Designing a minibinder for an Edwardsiella DNA gyrase inhibitor

A tryptophan sits on a helix of our target, a DNA gyrase inhibitor from Edwardsiella, with other aromatic residues nearby and charged loops at the edge of the site. Every structure and binding outcome here came from computational prediction, and none was measured in an assay.

The target sequence was: MQVRIVSLAAQPLFVLRVQGPFAQSLGPGFERLMAWSARHGLRGQWMALYYDNPREVAPDALRADVALTTASVTLPSDGEAYGIRRGALAGGLYALAQVRVTDNDFATPWIALFDQALPACGYRPDGGPCFERYLSDGRGSGEWLLELGVPVRKN

The 81-residue starting binder was: SLEYLSPEERERVLERLREIRREEGEEALLDAVRAMYRAMMKGERVRIPGYGEVFVSEEFIKLVIRKLGITGASIPASYMR

Predicted structure:
């Protein structure tokens, strides 16, 4: 796994907050945001942002955002009725890793990043939210290209 | 080369990991999977609580993730301490 340490500018997002066990909450959240974005002809990159520590937060209270990147400063007027808000991926220092996922195994790349790659390059998570940015749609092919992002601090 | 789990041993370890999730929660399961990954990277045995010490392959770790329905989303959240 190849890791790059990068200073990112803040990235404006349309976000829909989901809550509950991620296996149950993310799919419906993406489905809802996708339907809304299609209604408005919006284009961008799809992301998931993870906020809570499962060691400290009960499964039914776990929060994530499903998101679409945007250059727009304006939220279309029906966004609130869909539970959609303007948000941002915070600017700052990130460890980025582009990975290829087969067999729906999104877990192994994250484990490799946290337990091998980050320690090897002398960085640690800073406690801010981690993200996935989807670079391809693997629903048909079974192969996903995505970017993993971890906000970091140097050891 | 390392001596990996037989098909019967794979099923017993999978069932033990399901028990760990039921009794101690999702985070305990994720800790066990991470311990397996770290041990695999070092070529070492890993202790599976309530089962014993075993050698695991990357193939077996991926099987565990698939069979137990571990989502990728659970991994980054567990590191946000």
């Amino acid at each position: 796994m190849q890791v790059r340490i990068v200073s990112l500018a803040a990235q404006p997002l349309f976000v829909l907050r989901v809550q509950g066990p991620f296996a149950q909450s993310l799919g419906p959240g993406f489905e809802r945001l996708m339907a809304w974005s299609a209604r408005h002809g919006l284009r961008g990159q799809w992301m998931a942002l993870y906020y809570d520590n499962p060691r400290e937060v009960a499964p039914d209270a776990l929060r994530a955002d499903v998101a679409l990147t945007t250059a727009s400063v304006t939220l279309p007027s029906d966004g609130e009725a869909y539970g959609i808000r303007r948000g941002a991926l915070a600017g700052g220092l990130y460890a980025l890793a582009q990975v290829r996922v087969t067999d729906n195994d999104f877990a192994t790349p994250w484990i490799a990043l946290f337990d091998q790659a980050l320690p090897a390059c002398g960085y640690r998570p800073d406690g801010g939210p981690c993200f996935e940015r989807y670079l391809s749609d693997g629903r048909g092919s079974g192969e996903w290209l995505l970017e993993l992002g971890v906000p970091v601090r140097k050891n | 080369s390392l001596e990996y789990l037989s098909p019967e041993e794979r099923e017993r370890v999978l069932e033990r990991l399901r028990e760990i999730r039921r009794e101690e929660g999702e985070e305990a399961l994720l800790d066990a999977v991470r311990a397996m990954y770290r041990a695999m990277m070092k070529g070492e045995r890993v202790r599976i609580p309530g089962y014993g010490e075993v050698f695991v392959s990357e193939e077996f770790i991926k099987l565990v993730i698939r069979k137990l329905g571990i989502t990728g989303a659970s991994i980054p959240a567990s590191y946000m301490r």

That tryptophan, Trp110, lay against the binder's fourth helix, as did the target's Phe22, Tyr50 and Phe114. The binder's second helix reached the target's Arg55, Ile111 and Asp115. All mutations were made in the binder, each time on the best design so far.

We begin with p.Arg34Tyr and p.Met41Gln. Arg34 had touched the target's Ile111 and formed a salt bridge with Asp115, though near the like-charged Arg55; Met41 had rested on Gln116. Incorporating the pair was predicted to reduce affinity. No reliable bound arrangement emerged. Losing the salt bridge may have hurt, but the two effects could not be separated.

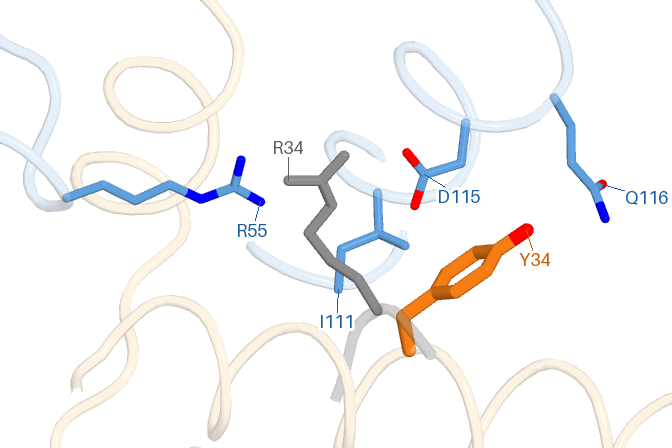
The p.Arg34Tyr site with target Arg55, Ile111, Asp115 and Gln116, showing the old side chain in gray, the new in orange and the target in blue. Here and below, any dashes link polar atoms that lie close in one sampled model; some don't hold up in repeat predictions, and the text doesn't count them.

Next came p.Tyr37Trp and p.Met80Tyr. Tyr37 had covered the target's Ile111 and Ala112, and Met80 its Tyr50, Tyr51 and Pro129. Against the best design so far, modelled binding was weaker. The binder's placement was uncertain, so crowding by the larger side chains was only a guess.

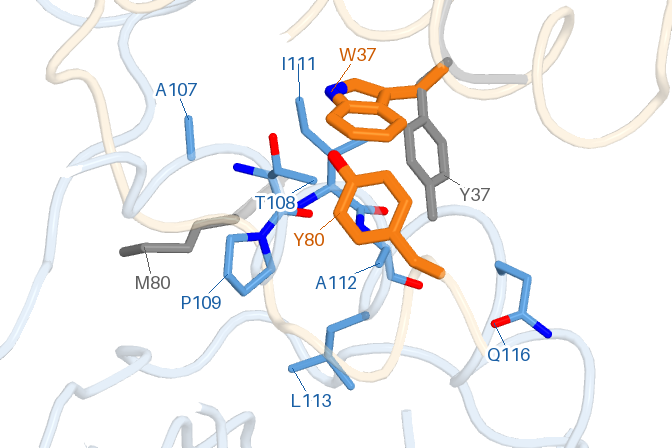
Mutations p.Met80Tyr and p.Tyr37Trp, overlaid on the earlier pose, with target residues including Ile111, Ala112 and Gln116.

Another variant combined p.Ala73Phe and p.Tyr79Ile. Ala73 had nestled against the target's Phe22 and Tyr50, while Tyr79 had touched Phe114 and hydrogen-bonded to Asp115. The predicted effect was weaker binding. Without a trustworthy pose, either a ring squeezed into alanine's space or the loss of tyrosine's ring and hydroxyl could have been responsible.

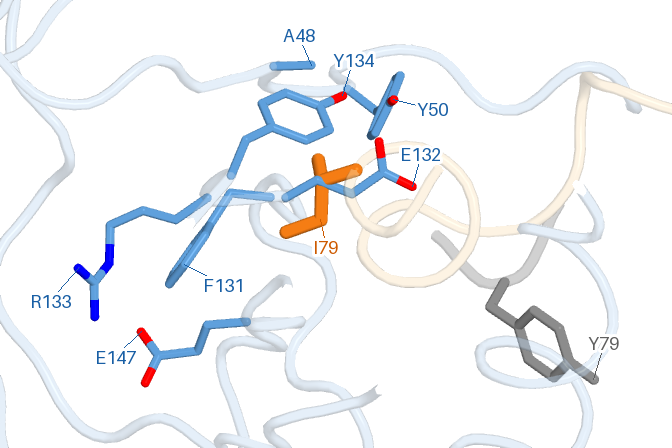
Mutation p.Tyr79Ile, overlaid on the earlier pose, with target residues including Tyr50, Phe131 and Tyr134.

Then came p.Glu27Ala and p.Tyr37Lys. Glu27 had touched the target's Pro54 and paired with Arg55, and Tyr37 had lain over Ile111 and Ala112. Incorporating them was expected to lower affinity. The complex could not be modelled confidently, but removing a salt bridge and bringing charge to a nonpolar patch were both plausible costs.

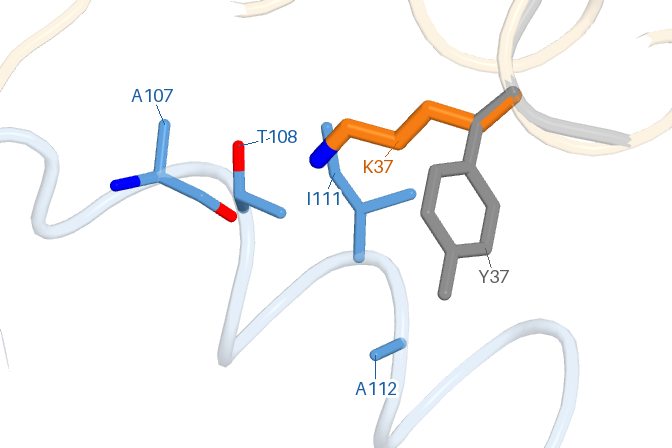
Mutation p.Tyr37Lys, overlaid on the earlier pose, with target Ala107, Thr108, Ile111 and Ala112.

The same tyrosine was changed by p.Tyr37Ile, together with p.Ser78Met at a serine that only grazed the target's Asn53, Pro54 and Arg55. Compared with the best design so far, predicted binding was about equivalent. Ile37 kept the target's Ile111 and exchanged Ala112 for Ala107 and Thr108, while Met78 stayed marginal. An aromatic ring at position 37 was apparently dispensable. The starting design stayed in place.

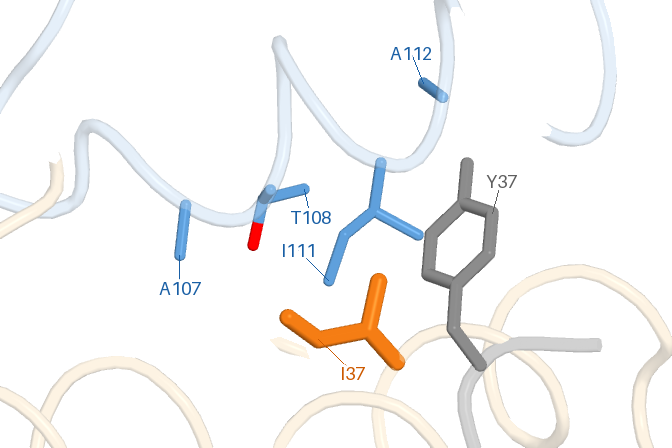
Mutation p.Tyr37Ile with target Ala107, Thr108, Ile111 and Ala112.

Now consider p.Pro76Ala. This proline in the fourth helix had pressed against the target's Tyr50, Trp110, Phe114 and Cys130. The predicted effect was much stronger binding, and this became the best design so far. Ala76 kept only Tyr50 and Trp110, while the binder's Lys62 gained a salt bridge to the target's Asp103 and Arg34 lost its bridge to Asp115. Alanine is compact and restores the backbone amide hydrogen that proline lacks, so it may have let the helix seat better despite touching less.

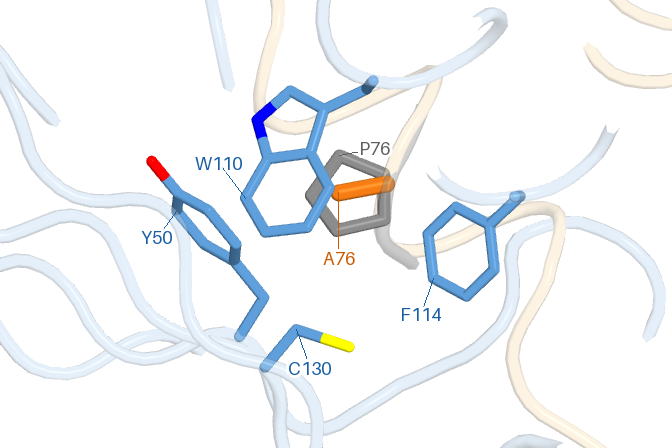
Mutation p.Pro76Ala with target Tyr50, Trp110, Phe114 and Cys130.

On that background came p.Glu27Lys and p.Tyr37Arg. Glu27 had contacted the target's Arg55, and Tyr37 its Thr108, Ile111 and Ala112. Incorporating both was predicted to reduce affinity sharply. No dependable pose resulted. Lysine might have repelled Arg55, and arginine might have suited the nonpolar patch poorly.

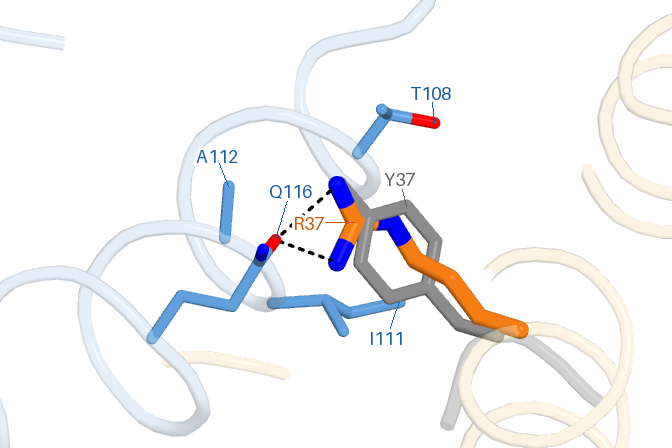
Mutation p.Tyr37Arg with target Thr108, Ile111, Ala112 and Gln116.

The following variant carried p.Glu53Thr and p.Met80Arg. The binder's Glu53, on a strand, had no stable target contact. Met80 had touched the target's Tyr50, Tyr51 and Cys130, with a backbone hydrogen bond to Asn53. Against the best design so far, computed binding was stronger, and both mutations were kept. Thr53 remained off the interface. Arg80 retained the Asn53 bond, lay along the target's Gly128 and Pro129, and hydrogen-bonded to the backbones of Tyr51 and Gly127. Elsewhere, Arg34 regained its salt bridge and Tyr79 let go of the target's Asp115. Arginine is well suited to backbone carbonyls, which offered an explanation, although neither mutation was tested alone.

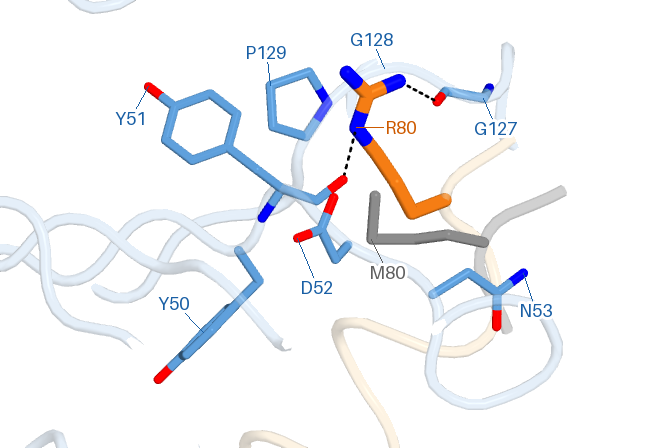
Mutation p.Met80Arg with target residues including Tyr51, Asn53, Gly127 and Pro129.

Next was p.Ile65Leu, in the third helix, where isoleucine had met the target's Asp105, Ala107 and Thr108. The modelled effect was much weaker binding. Leu65 left Asp105 and reached Ile111, which the binder's Arg34 no longer touched. Since these side chains are isomers, shape probably mattered: moving the branch point seemed to unsettle neighbouring contacts.

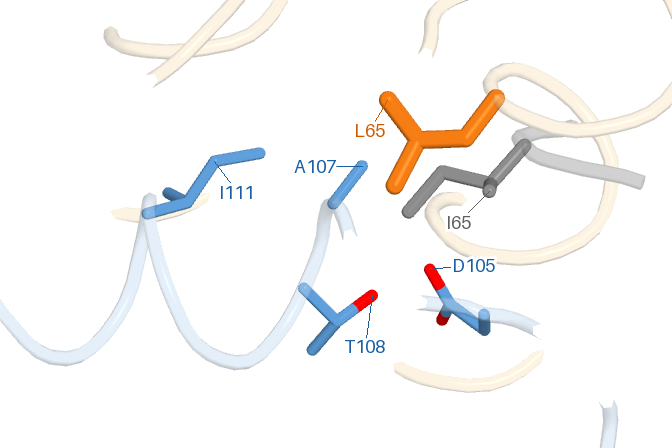
Mutation p.Ile65Leu with target Asp105, Ala107, Thr108 and Ile111.

Then p.Glu27Tyr, p.Arg34Tyr and p.Ala77Leu arrived together. Glu27 and Arg34 had formed salt bridges with the target's Arg55 and Asp115, respectively, and Ala77 had sat against Phe22 and Pro54. Incorporating them was expected to cut affinity greatly. The binding geometry was unresolved; lost charge pairing and added bulk were both candidate causes.

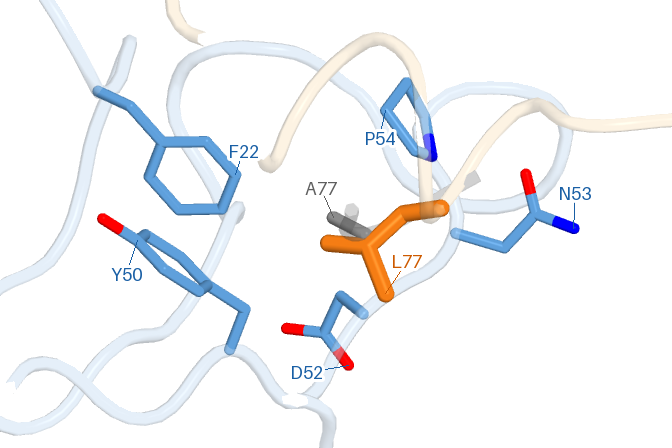
Mutation p.Ala77Leu with target residues including Phe22, Tyr50 and Pro54.

Another variant brought p.Tyr37Arg, p.Arg38Tyr and p.Ser74Asn. Tyr37 had covered the target's Ile111 and Ala112, Arg38 had formed a salt bridge with Asp115, and Ser74 had skimmed Phe22 and Pro54. Relative to the best design so far, modelled binding was weaker. Arg37 preserved tyrosine's contacts and added a hydrogen bond to the target's Gln116, Asn74 stayed peripheral, and Tyr38 made no lasting contact. The missing salt bridge was a reasonable suspect, though not an isolated one.

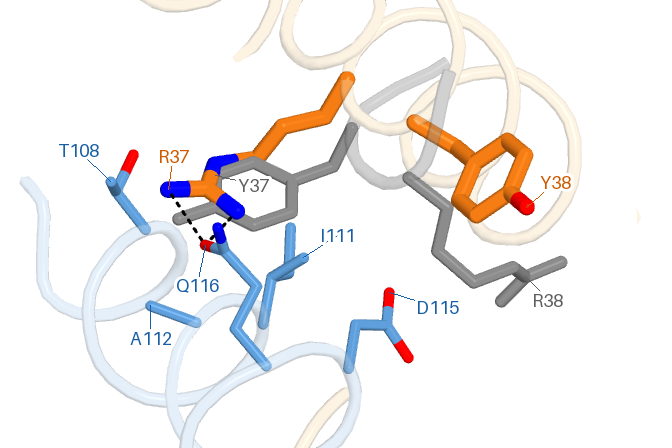
Mutations p.Tyr37Arg and p.Arg38Tyr with target residues including Ile111, Asp115 and Gln116.

We turn to p.Glu58Tyr and p.Ala73Pro. Glu58 had scarcely reached the target's Thr108, and Ala73 had lain against Phe22 and Tyr50. The expected effect was far weaker binding. Yet Tyr58 now rested on Thr108, and Pro73 added the target's Leu26. Meanwhile the binder's Thr71 lost the target's Ala23, and Arg81 lost a backbone hydrogen bond to Gly127. Proline may have distorted the fourth helix, though the tyrosine could also have contributed.

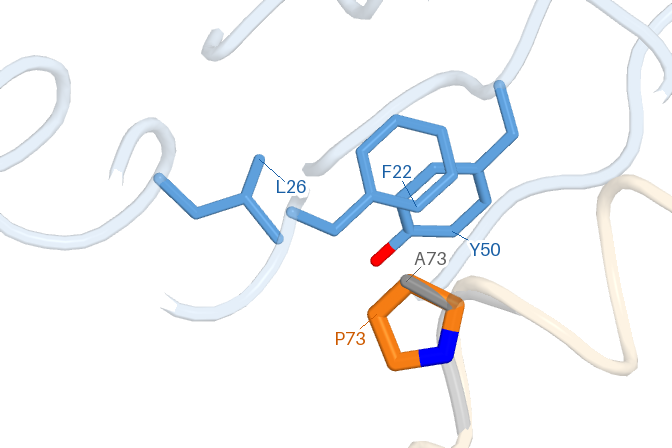
Mutation p.Ala73Pro with target Phe22, Leu26 and Tyr50.

That helix also received p.Gly72Asp, p.Ser74Met and p.Ala76Trp. Gly72 had brushed the target's Phe106, Ala107 and Trp110, Ser74 had grazed Phe22 and Pro54, and Ala76 had fitted against Tyr50 and Trp110. Incorporating all three was predicted to reduce affinity severely. No convincing complex formed in the model. This largely nonpolar surface perhaps had no room for the extra bulk or charge.

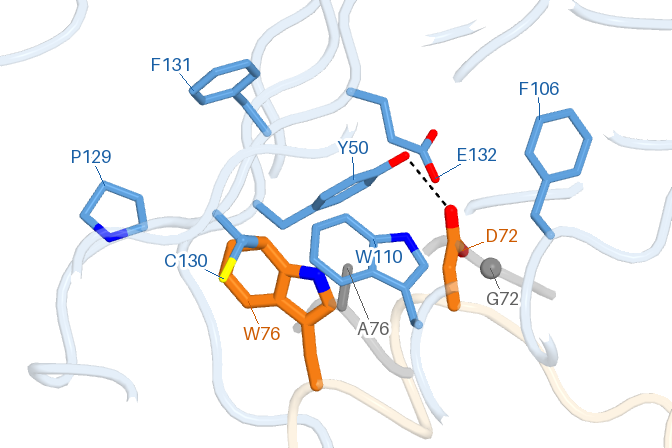
Mutations p.Ala76Trp and p.Gly72Asp with target residues including Tyr50, Phe106 and Trp110.

Then came p.Leu14Ile, p.Ala32Ile and p.Lys67Glu, in the first, second and third helices. None of the original residues had consistently touched the target. Against the best design so far, predicted binding was stronger, and all three were carried forward. The new residues stayed off the interface too, so contacts did not explain the gain. A change in the binder's own packing or charge was possible.

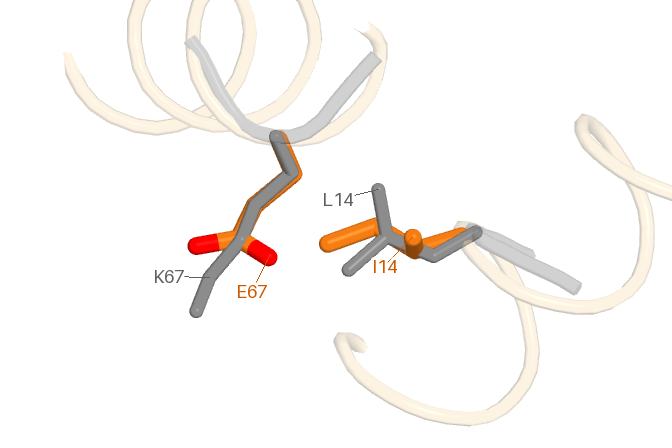
Mutations p.Leu14Ile and p.Lys67Glu, with no target residue near enough to draw.

With p.Ser74Val we return to the serine at the fringe of the target's Phe22 and Pro54. The computed effect was weaker binding. Val74 settled against Pro54, but the binder's Ala77 lost that contact, and Arg81 lost a hydrogen bond to the backbone of the target's Asp126. A larger side chain here may have nudged the helix and tail out of place.

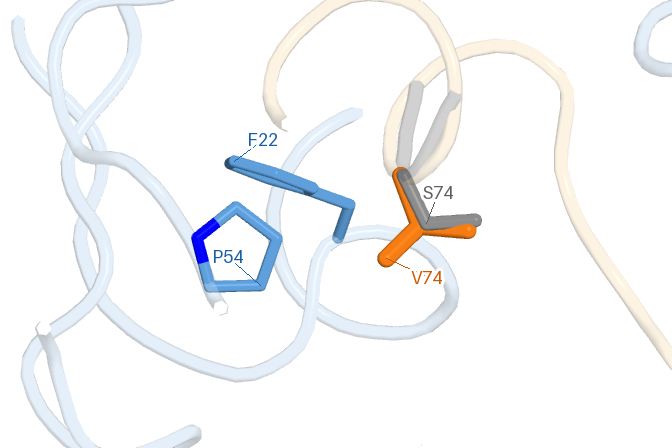
Mutation p.Ser74Val with target Phe22 and Pro54.

A further variant combined p.Ile65Phe, p.Ala76Gly and p.Tyr79Phe. Ile65 had touched the target's Asp105, Ala107 and Thr108, Ala76 its Tyr50 and Trp110, and Tyr79 its Phe114 and Pro125. Incorporating these was expected to lower affinity greatly. The pose was too uncertain to interpret. Phenylalanine may have fitted poorly at position 65, and glycine would have removed a packing methyl group and loosened the helix.

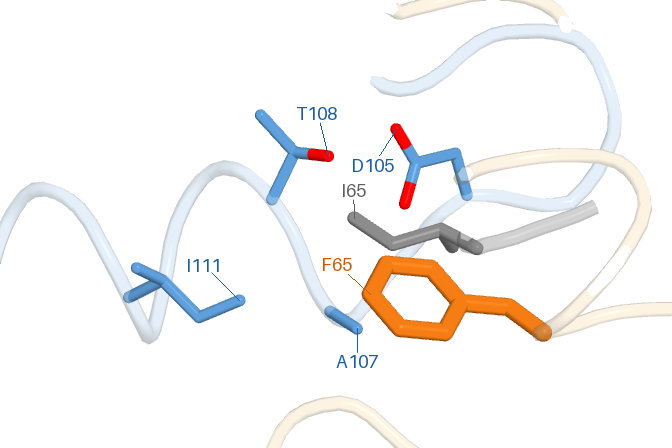
Mutation p.Ile65Phe with target Asp105, Ala107, Thr108 and Ile111.

The best design overall therefore carried p.Leu14Ile, p.Ala32Ile, p.Glu53Thr, p.Lys67Glu, p.Pro76Ala and p.Met80Arg. It was predicted to bind far better than the starting design, with a confidently modelled interface.

Its sequence was: SLEYLSPEERERVIERLREIRREEGEEALLDIVRAMYRAMMKGERVRIPGYGTVFVSEEFIKLVIRELGITGASIAASYRR

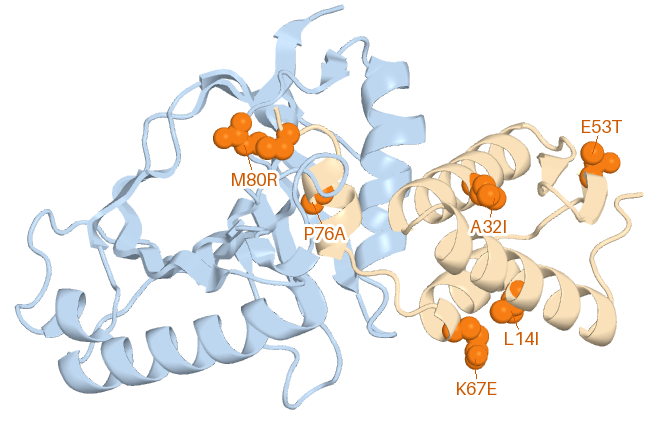
The whole final complex, with the target pale blue, the binder pale orange and side chains differing from the start as orange spheres.

What did this target want? The predictions favored a compact helical face against its aromatic residues, with binder alanines at 73, 76 and 77, Ile75 against the target's Trp110, and a small serine at 74. Alanine over proline at 76 was the clearest single gain. They also favored isoleucine at 65, a nonpolar surface at 37 over the target's Ile111, and Tyr79 beside its Phe114.

Around that core, the favored design paired binder Glu27 and Asp31 with target Arg55, Arg34 and Arg38 with Asp115, and Lys62 with Asp103 and Asp105, while Arg80 and Arg81 hydrogen-bonded to the target's loop backbone. The predictions argued against leucine at 65, valine at 74, bulk or proline on the fourth helix's contact face, and replacing the charged partners, although much of that evidence came from combined mutations.